Changing a nanobody against a LysM domain protein

The target was the LysM peptidoglycan-binding domain-containing protein of Thiohalocapsa marina.

Target sequence: MTDQVPDQGAAQRAAQDSAMIPVPVIYEVLADDTLSRISAKVYGDANAWRRIFEANRDLLDSPDDLSLGMKLVIP

Starting nanobody, numbered sequentially rather than by an antibody scheme: QVQLQESGGGLEQPGGSLRLSCATSGVIISNYVTGWYRQAPGKQRELVATFGFGSITFYADFVEGRFTISRDNAKNTVYLQMNGLRPEDTAVYYCHALRLGYDDDDYYQYWGQGTQVTVSS

Predicted complex (target, then binder):
């Protein structure tokens, strides 16, 4: 099984076993969302919010630039 | 070998109901954020619902209370109960499981093959 505790080789193995070009998905910003809160919802880790920020720099000048109804790419 | 297999799609009338199932193998599904995404022809794949850690759920705004995601850890299966179906819900629905690794570029992500949901007038 390749879904056990990851190590330095796990990223290469996971990429090989489930090698997929990431499929971009769209998340529509809700009231009370922050990037950290969205990250918790989609990644299970509020601290992974930077992945979302960097994927949406064409819409976001800063991490606080969220607006209700904004459509973000989730990488 | 990790597999996610959707079932339960089909043709339904407006206002009808469907229950989608995603049977998983090769993973312990409770270690993942799981969810349902959909993609209509010519459109981008979009989030429908997630079932995260602590049993916290999230729904896209267009769901409007009509769908319910659930997970049965003992059966390694994720469900989407879809009520009040509308023609705009017509899409291929994909099961998704994701867990981030500890490195920036390390993660585990799996998609099912999709199940067609068609809502006709």
């Amino acid at each position: 099984m390749t879904d056990q505790v990851p190590d330095q080789g796990a990223a290469q193995r996971a990429a090989q076993d489930s090698a997929m070009i990431p499929v971009p998905v769209i998340y529509e910003v809700l009231a009370d969302d922050t990037l950290s809160r969205i990250s918790a919802k989609v990644y299970g880790d509020a601290n992974a919010w930077r992945r979302i920020f960097e994927a949406n720099r064409d819409l976001l000048d800063s991490p606080d630039d969220l607006s209700l109804g904004m459509k973000l790419v989730i990488p | 070998q990790v597999q996610l297999q959707e079932s339960g799609g089909g043709l339904e009338q407006p206002g009808g109901s469907l229950r989608l199932s995603c049977a998983t193998s090769g993973v312990i599904i409770s270690n993942y954020v799981t969810g349902w995404y959909r993609q209509a022809p010519g459109k981008q794949r979009e989030l429908v619902a997630t079932f995260g850690f602590g049993s916290i759920t999230f729904y896209a705004d267009f769901v409007e209370g009509r769908f319910t995601i659930s997970r049965d850890n003992a059966k390694n299966t994720v469900y989407l109960q879809m009520n009040g179906l509308r023609p705009e819900d017509t899409a291929v629905y994909y099961c998704h499981a994701l867990r981030l690794g500890y490195d920036d570029d390390d993660y585990y992500q799996y998609w099912g093959q999709g199940t067609q949901v068609t809502v006709s007038s």

All structures and shifts in binding described here were computed, and none was checked by experiment.

The first mutant, G26L/V27K/V33T, placed below the starting design in predicted binding. All three changes lay in the binder's first recognition loop, CDR1, where they replaced a flexible glycine, added a positive charge and swapped a methyl group for a hydroxyl. Neither design could be placed reliably on the target, so contacts could not explain the result. The starting design remained the current lead.

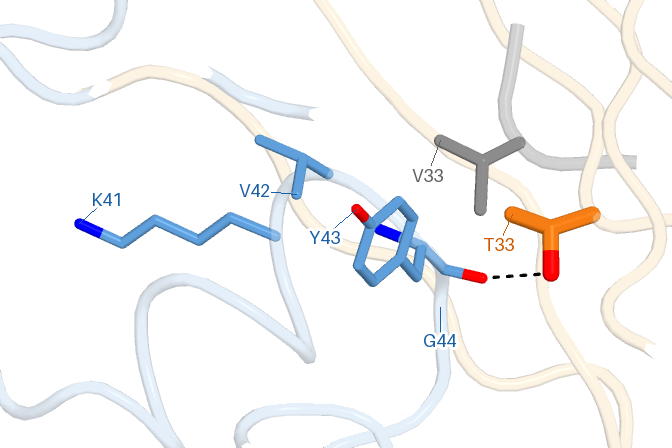
V33T with target Lys41, Val42, Tyr43 and Gly44, showing the old side chain in gray, the new one in orange and target residues in blue. Only one of the repeated predictions is pictured each time, with dashes for its possible hydrogen bonds; some don't hold up in repeat predictions, and the text doesn't count them.

L100N, in CDR3, was predicted to make the binder stick less tightly. It exchanged a greasy side chain for a polar amide of similar size. A loss of hydrophobic surface may have mattered, but the binding geometry remained uncertain.

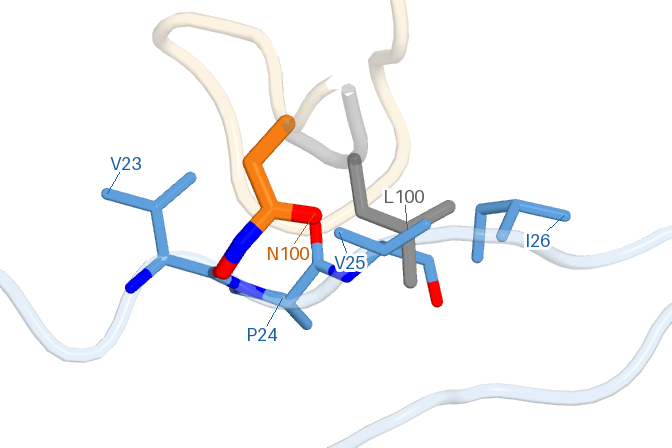
L100N with target Val23, Pro24, Val25 and Ile26, the old binder overlaid on the new pose.

The V33P mutant was expected to bind less avidly than the current lead. Proline restricts the backbone and removes its amide hydrogen, which may have disturbed CDR1, although there was no dependable pose in which to check this.

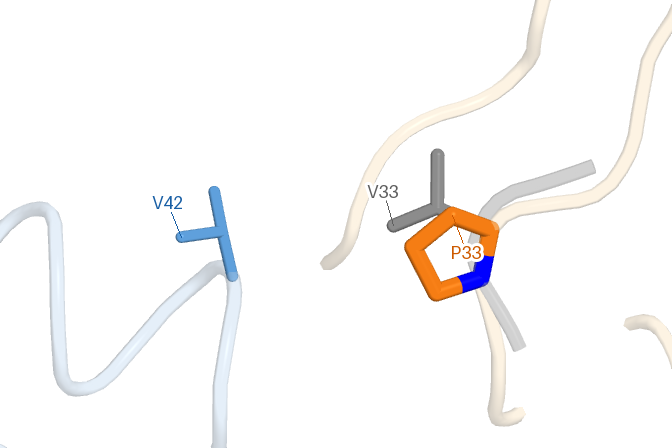
V33P with target Val42, the old binder overlaid on the new pose.

With V33I, the binder likely ranked below the current lead in modelled binding. Isoleucine kept valine's branching and added just one carbon, so even a conservative change here brought no benefit. Its position against the target was unresolved, and Val33 stayed.

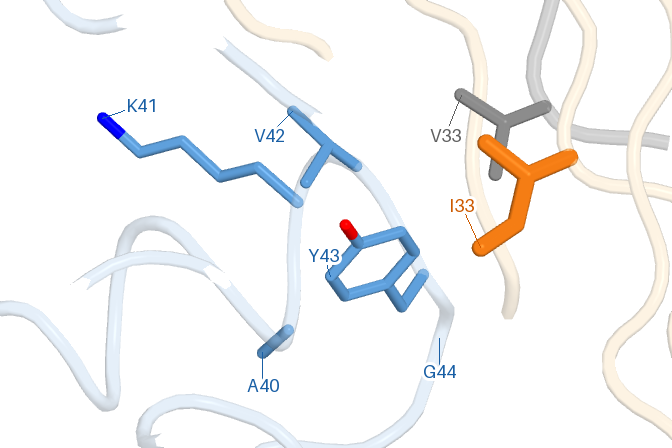
V33I with target residues Ala40 through Gly44.

For V33I/Y102W, predicted binding deteriorated relative to the current lead. Pairing the same isoleucine with a larger aromatic ring in CDR3 neither rescued it nor settled how the two proteins met.

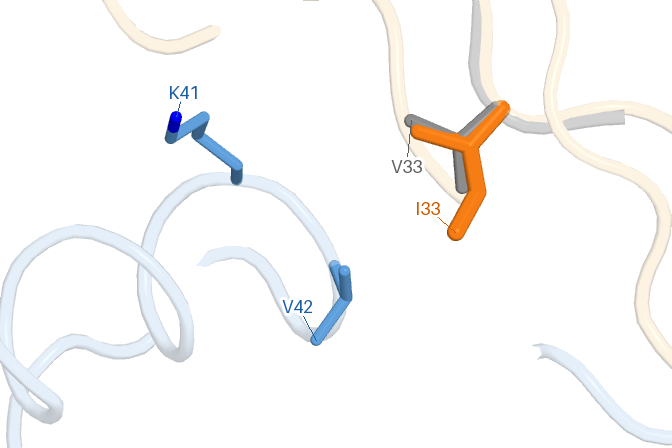
V33I with target Lys41 and Val42, the old binder overlaid on the new pose.

The calculations placed G101M below the current lead. Methionine added a long side chain to CDR3 where glycine had allowed unusual backbone angles. Lost flexibility was one possible cause, but no trustworthy contacts were available to support it.

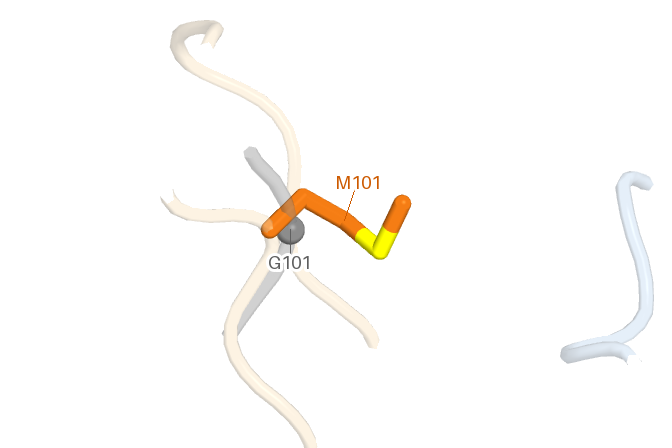
G101M with the old binder overlaid on the new pose and no target residue near enough to draw.

T50D/R99S was predicted to loosen the binder's hold. An acid entered CDR2 and a base left CDR3, making the binder more negative. Without a well-defined complex, neither change could be singled out.

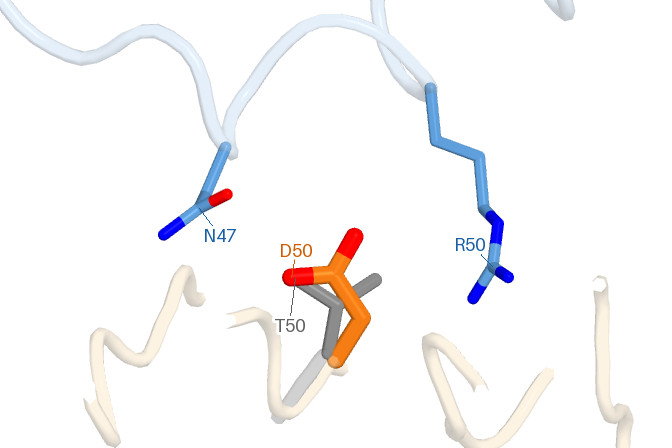
T50D with target Asn47 and Arg50, the old binder overlaid on the new pose.

The G26M/F58W/G101N mutant was expected to bind less avidly than the current lead. It added bulk to all three loops and removed two glycines, yet still found no convincing seat on the target.

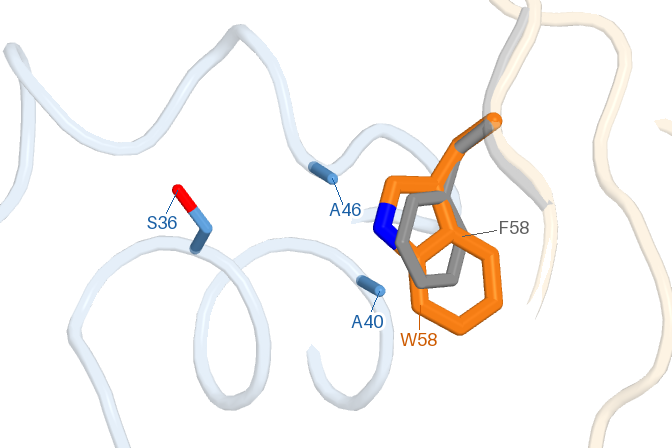
F58W with target Ser36, Ala40 and Ala46, the old binder overlaid on the new pose.

With Y107L/Q109W, the binder fell behind the current lead in the predictions. Both changes made CDR3 more hydrophobic, but the extra greasy surface did not produce a clear binding mode, and both were dropped.

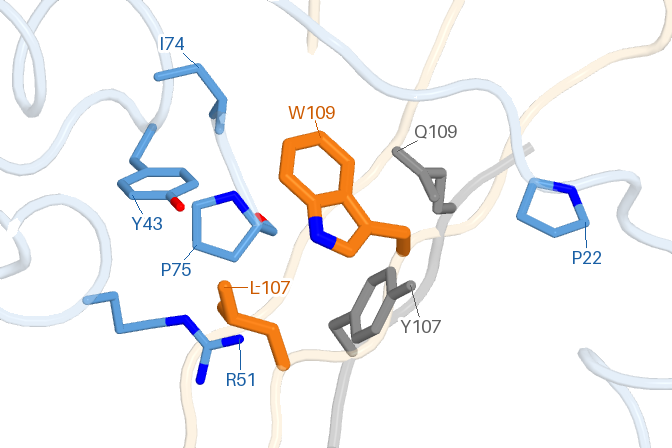
Y107L/Q109W with target Pro22, Tyr43, Arg51, Ile74 and Pro75.

For Y59R/Y102F/Y110V, computed binding declined. One tyrosine in CDR2 became positively charged, and two in CDR3 became purely nonpolar. The pose was too uncertain to suggest a cause, and the starting design was still the current lead.

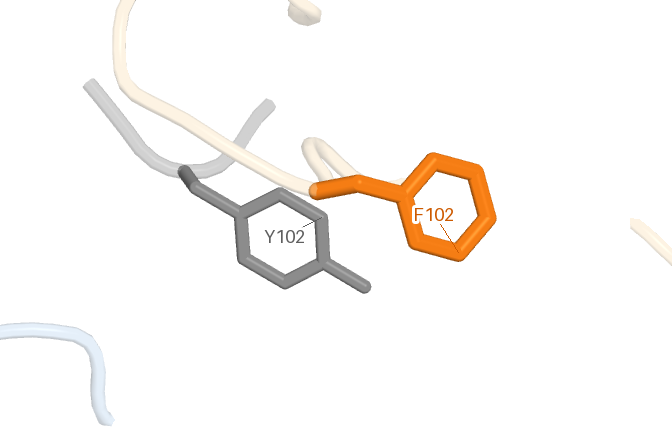
Y102F with the old binder overlaid on the new pose and no target residue near enough to draw.

F53K/Y108D placed above the current lead in predicted binding, and for the first time the binder had a credible pose. Its Lys53, in CDR2, only grazed target Gly44, while Asp108, in CDR3, made no lasting contact. Such sparse contacts did not explain the gain. Replacing two aromatic side chains with charged ones may have discouraged competing orientations, but neither change was tested alone. Both were carried forward in the new current lead.

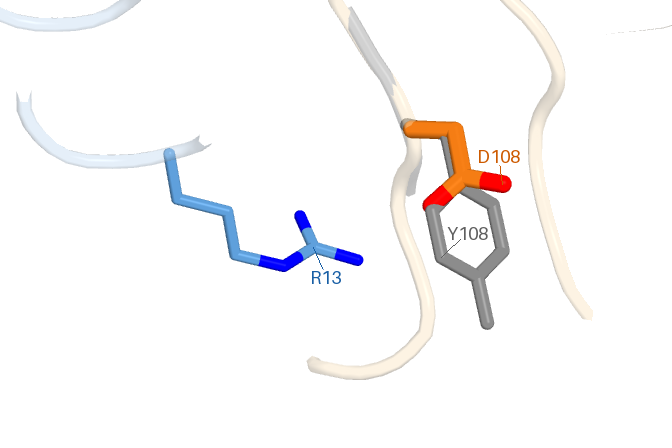
Y108D with target Arg13, the old binder overlaid on the new pose.

L100F/Y110L was predicted to make the binder stick less tightly. In the current lead, Leu100 rested against target Tyr43 and Asp45, whereas Tyr110, also in CDR3, had no consistent partner. The mutant lost its defined pose. A rigid ring may have fitted poorly in leucine's place, though the change at 110 could also have altered the loop.

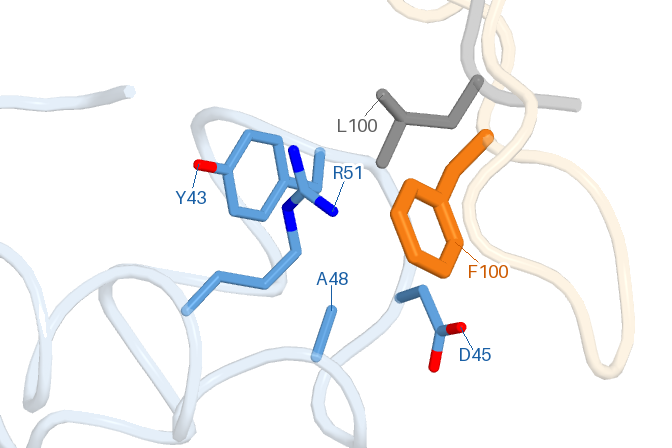
L100F with target Tyr43, Asp45, Ala48 and Arg51.

The F58L/L100Y/Y110D mutant was expected to bind far less avidly than the current lead. It altered two contact residues together, Phe58 against target Lys41 and Leu100 against target Tyr43 and Asp45, and no reliable pose survived. This was again consistent with a ring being unwelcome at 100, without isolating that effect.

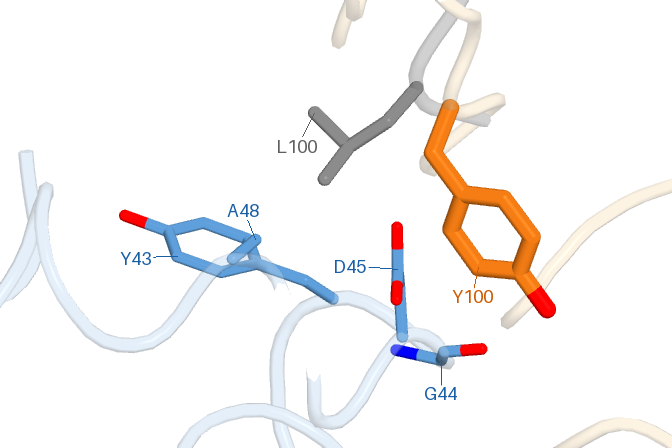
L100Y with target Tyr43, Gly44, Asp45 and Ala48, the mutant overlaid on the earlier design's pose.

With K53D/L98Y, the binder ranked far below the current lead in modelled binding. Lys53 had brushed target Gly44, and Leu98, in CDR3, had leaned on target Tyr43. Afterward the binder could not be positioned with confidence. Charge reversal at 53, crowding at 98 or both might have been responsible, and neither change was kept.

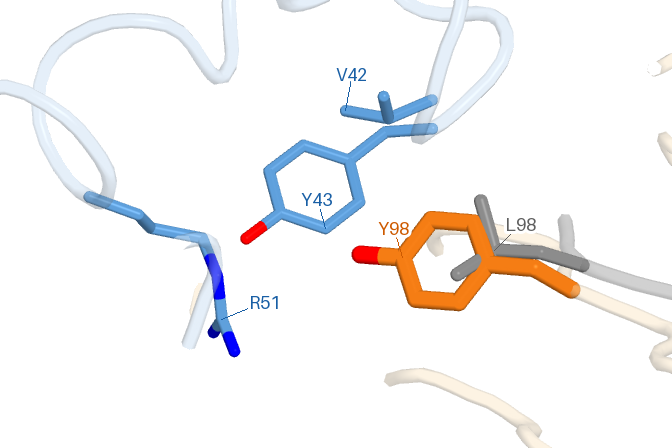
L98Y with target Val42, Tyr43 and Arg51.

For Y107D, predicted binding improved over the current lead. The CDR3 tyrosine had made only glancing contact with target Arg51 and Pro75, whereas the aspartate formed a salt bridge with Arg51, a helix residue. The pose shifted, and binder Leu100 also came to lie against Arg51. Arginine offers both a charged tip and a hydrocarbon stem, so an acid and a leucine plausibly served it better than a loosely touching ring. This mutant became the current lead.

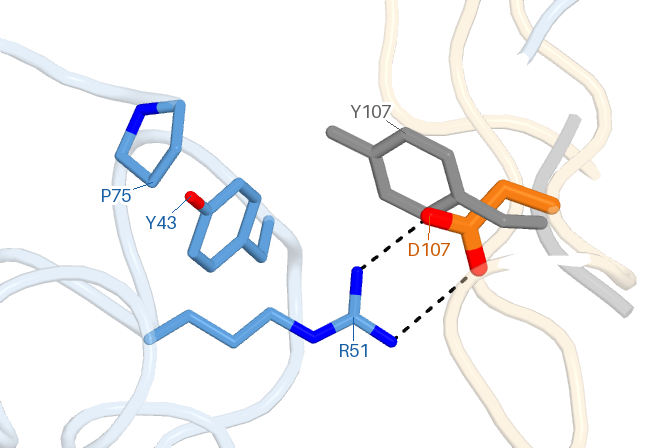
Y107D with target Tyr43, Arg51 and Pro75.

The calculations placed L98I above the current lead. Both side chains packed against target Tyr43, but the pose moved and binder Phe58 lost its contacts with target Tyr27 and Leu30. The contacts alone therefore did not account for the gain. Isoleucine branches closer to the backbone than leucine, and may have fitted the ring better or steadied the base of CDR3. Ile98 was carried forward.

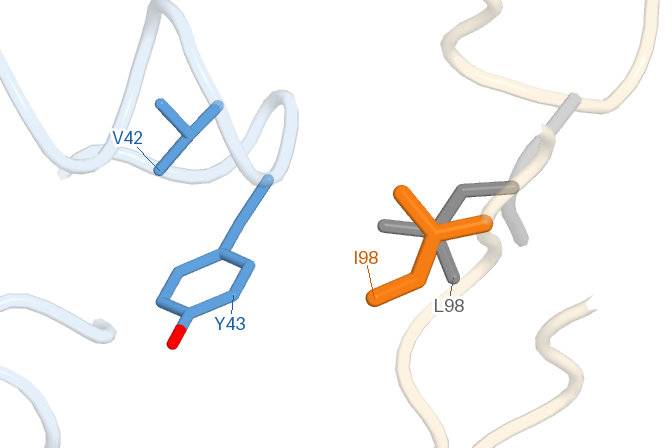
L98I with target Val42 and Tyr43.

F58N/R99K/Y102S was predicted to make the binder stick more tightly than the current lead. In CDR2, Asn58 lay against target Lys41 as phenylalanine had, while CDR3 positions 99 and 102 had no persistent contact before or after. The pose shifted again, costing binder Asp104 its packing and salt bridge with target Arg51. No new contact explained the improvement, and no single change could take the credit. All three were kept.

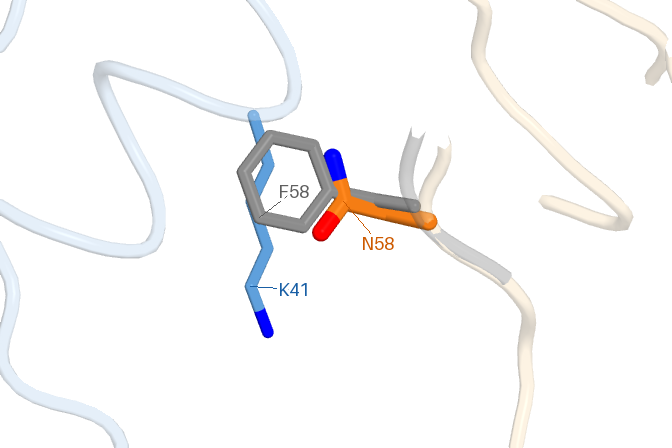
F58N with target Lys41.

That mutant was the best design overall, carrying F53K/F58N/L98I/R99K/Y102S/Y107D/Y108D. It ranked far above the starting nanobody in predicted binding, and its interface was modelled with confidence.

Final sequence: QVQLQESGGGLEQPGGSLRLSCATSGVIISNYVTGWYRQAPGKQRELVATFGKGSITNYADFVEGRFTISRDNAKNTVYLQMNGLRPEDTAVYYCHAIKLGSDDDDDDQYWGQGTQVTVSS

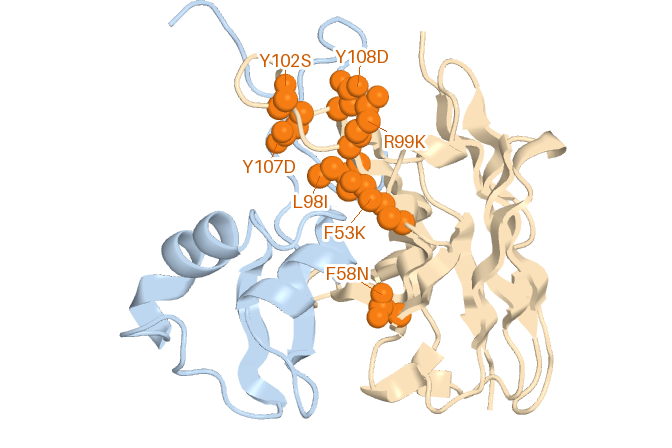
The whole final complex, with the target in pale blue, the binder in pale orange and side chains that differ from the start as orange spheres.

Taken together, the predictions favored a binder that surrounded target Tyr43 with aliphatic side chains, here Val33, Ile98 and Leu100, and met target Arg51 with an acid at 107. Ile98 and Asp107 had the clearest support, since each helped as a single change. In CDR2, the favored design used polar residues: Thr50 and Lys53 hydrogen-bonded to the backbone of target Lys41 and Gly44, respectively, and Asn58 packed against Lys41 without needing a ring.

The binder's framework, which was never varied, carried the rest of the interface. Tyr37, Arg45 and Trp111 together covered target Val23 and Val25, while Gln44, Leu47 and Asp61 touched target Ile26, Tyr27 and Leu30, respectively. Binder Arg45 and Leu47 also formed backbone-to-backbone hydrogen bonds with Ile26, on a target strand.

The predictions disfavored proline or isoleucine at binder position 33 and asparagine at 100, at least in the starting design. Mutants with aromatic rings at 98 or 100, or an acid at 53, also fared worse, although those changes always came with others. The favored combination was compact hydrophobic packing on target Tyr43, a negative charge beside Arg51 and hydrogen bonds to the target's exposed backbone.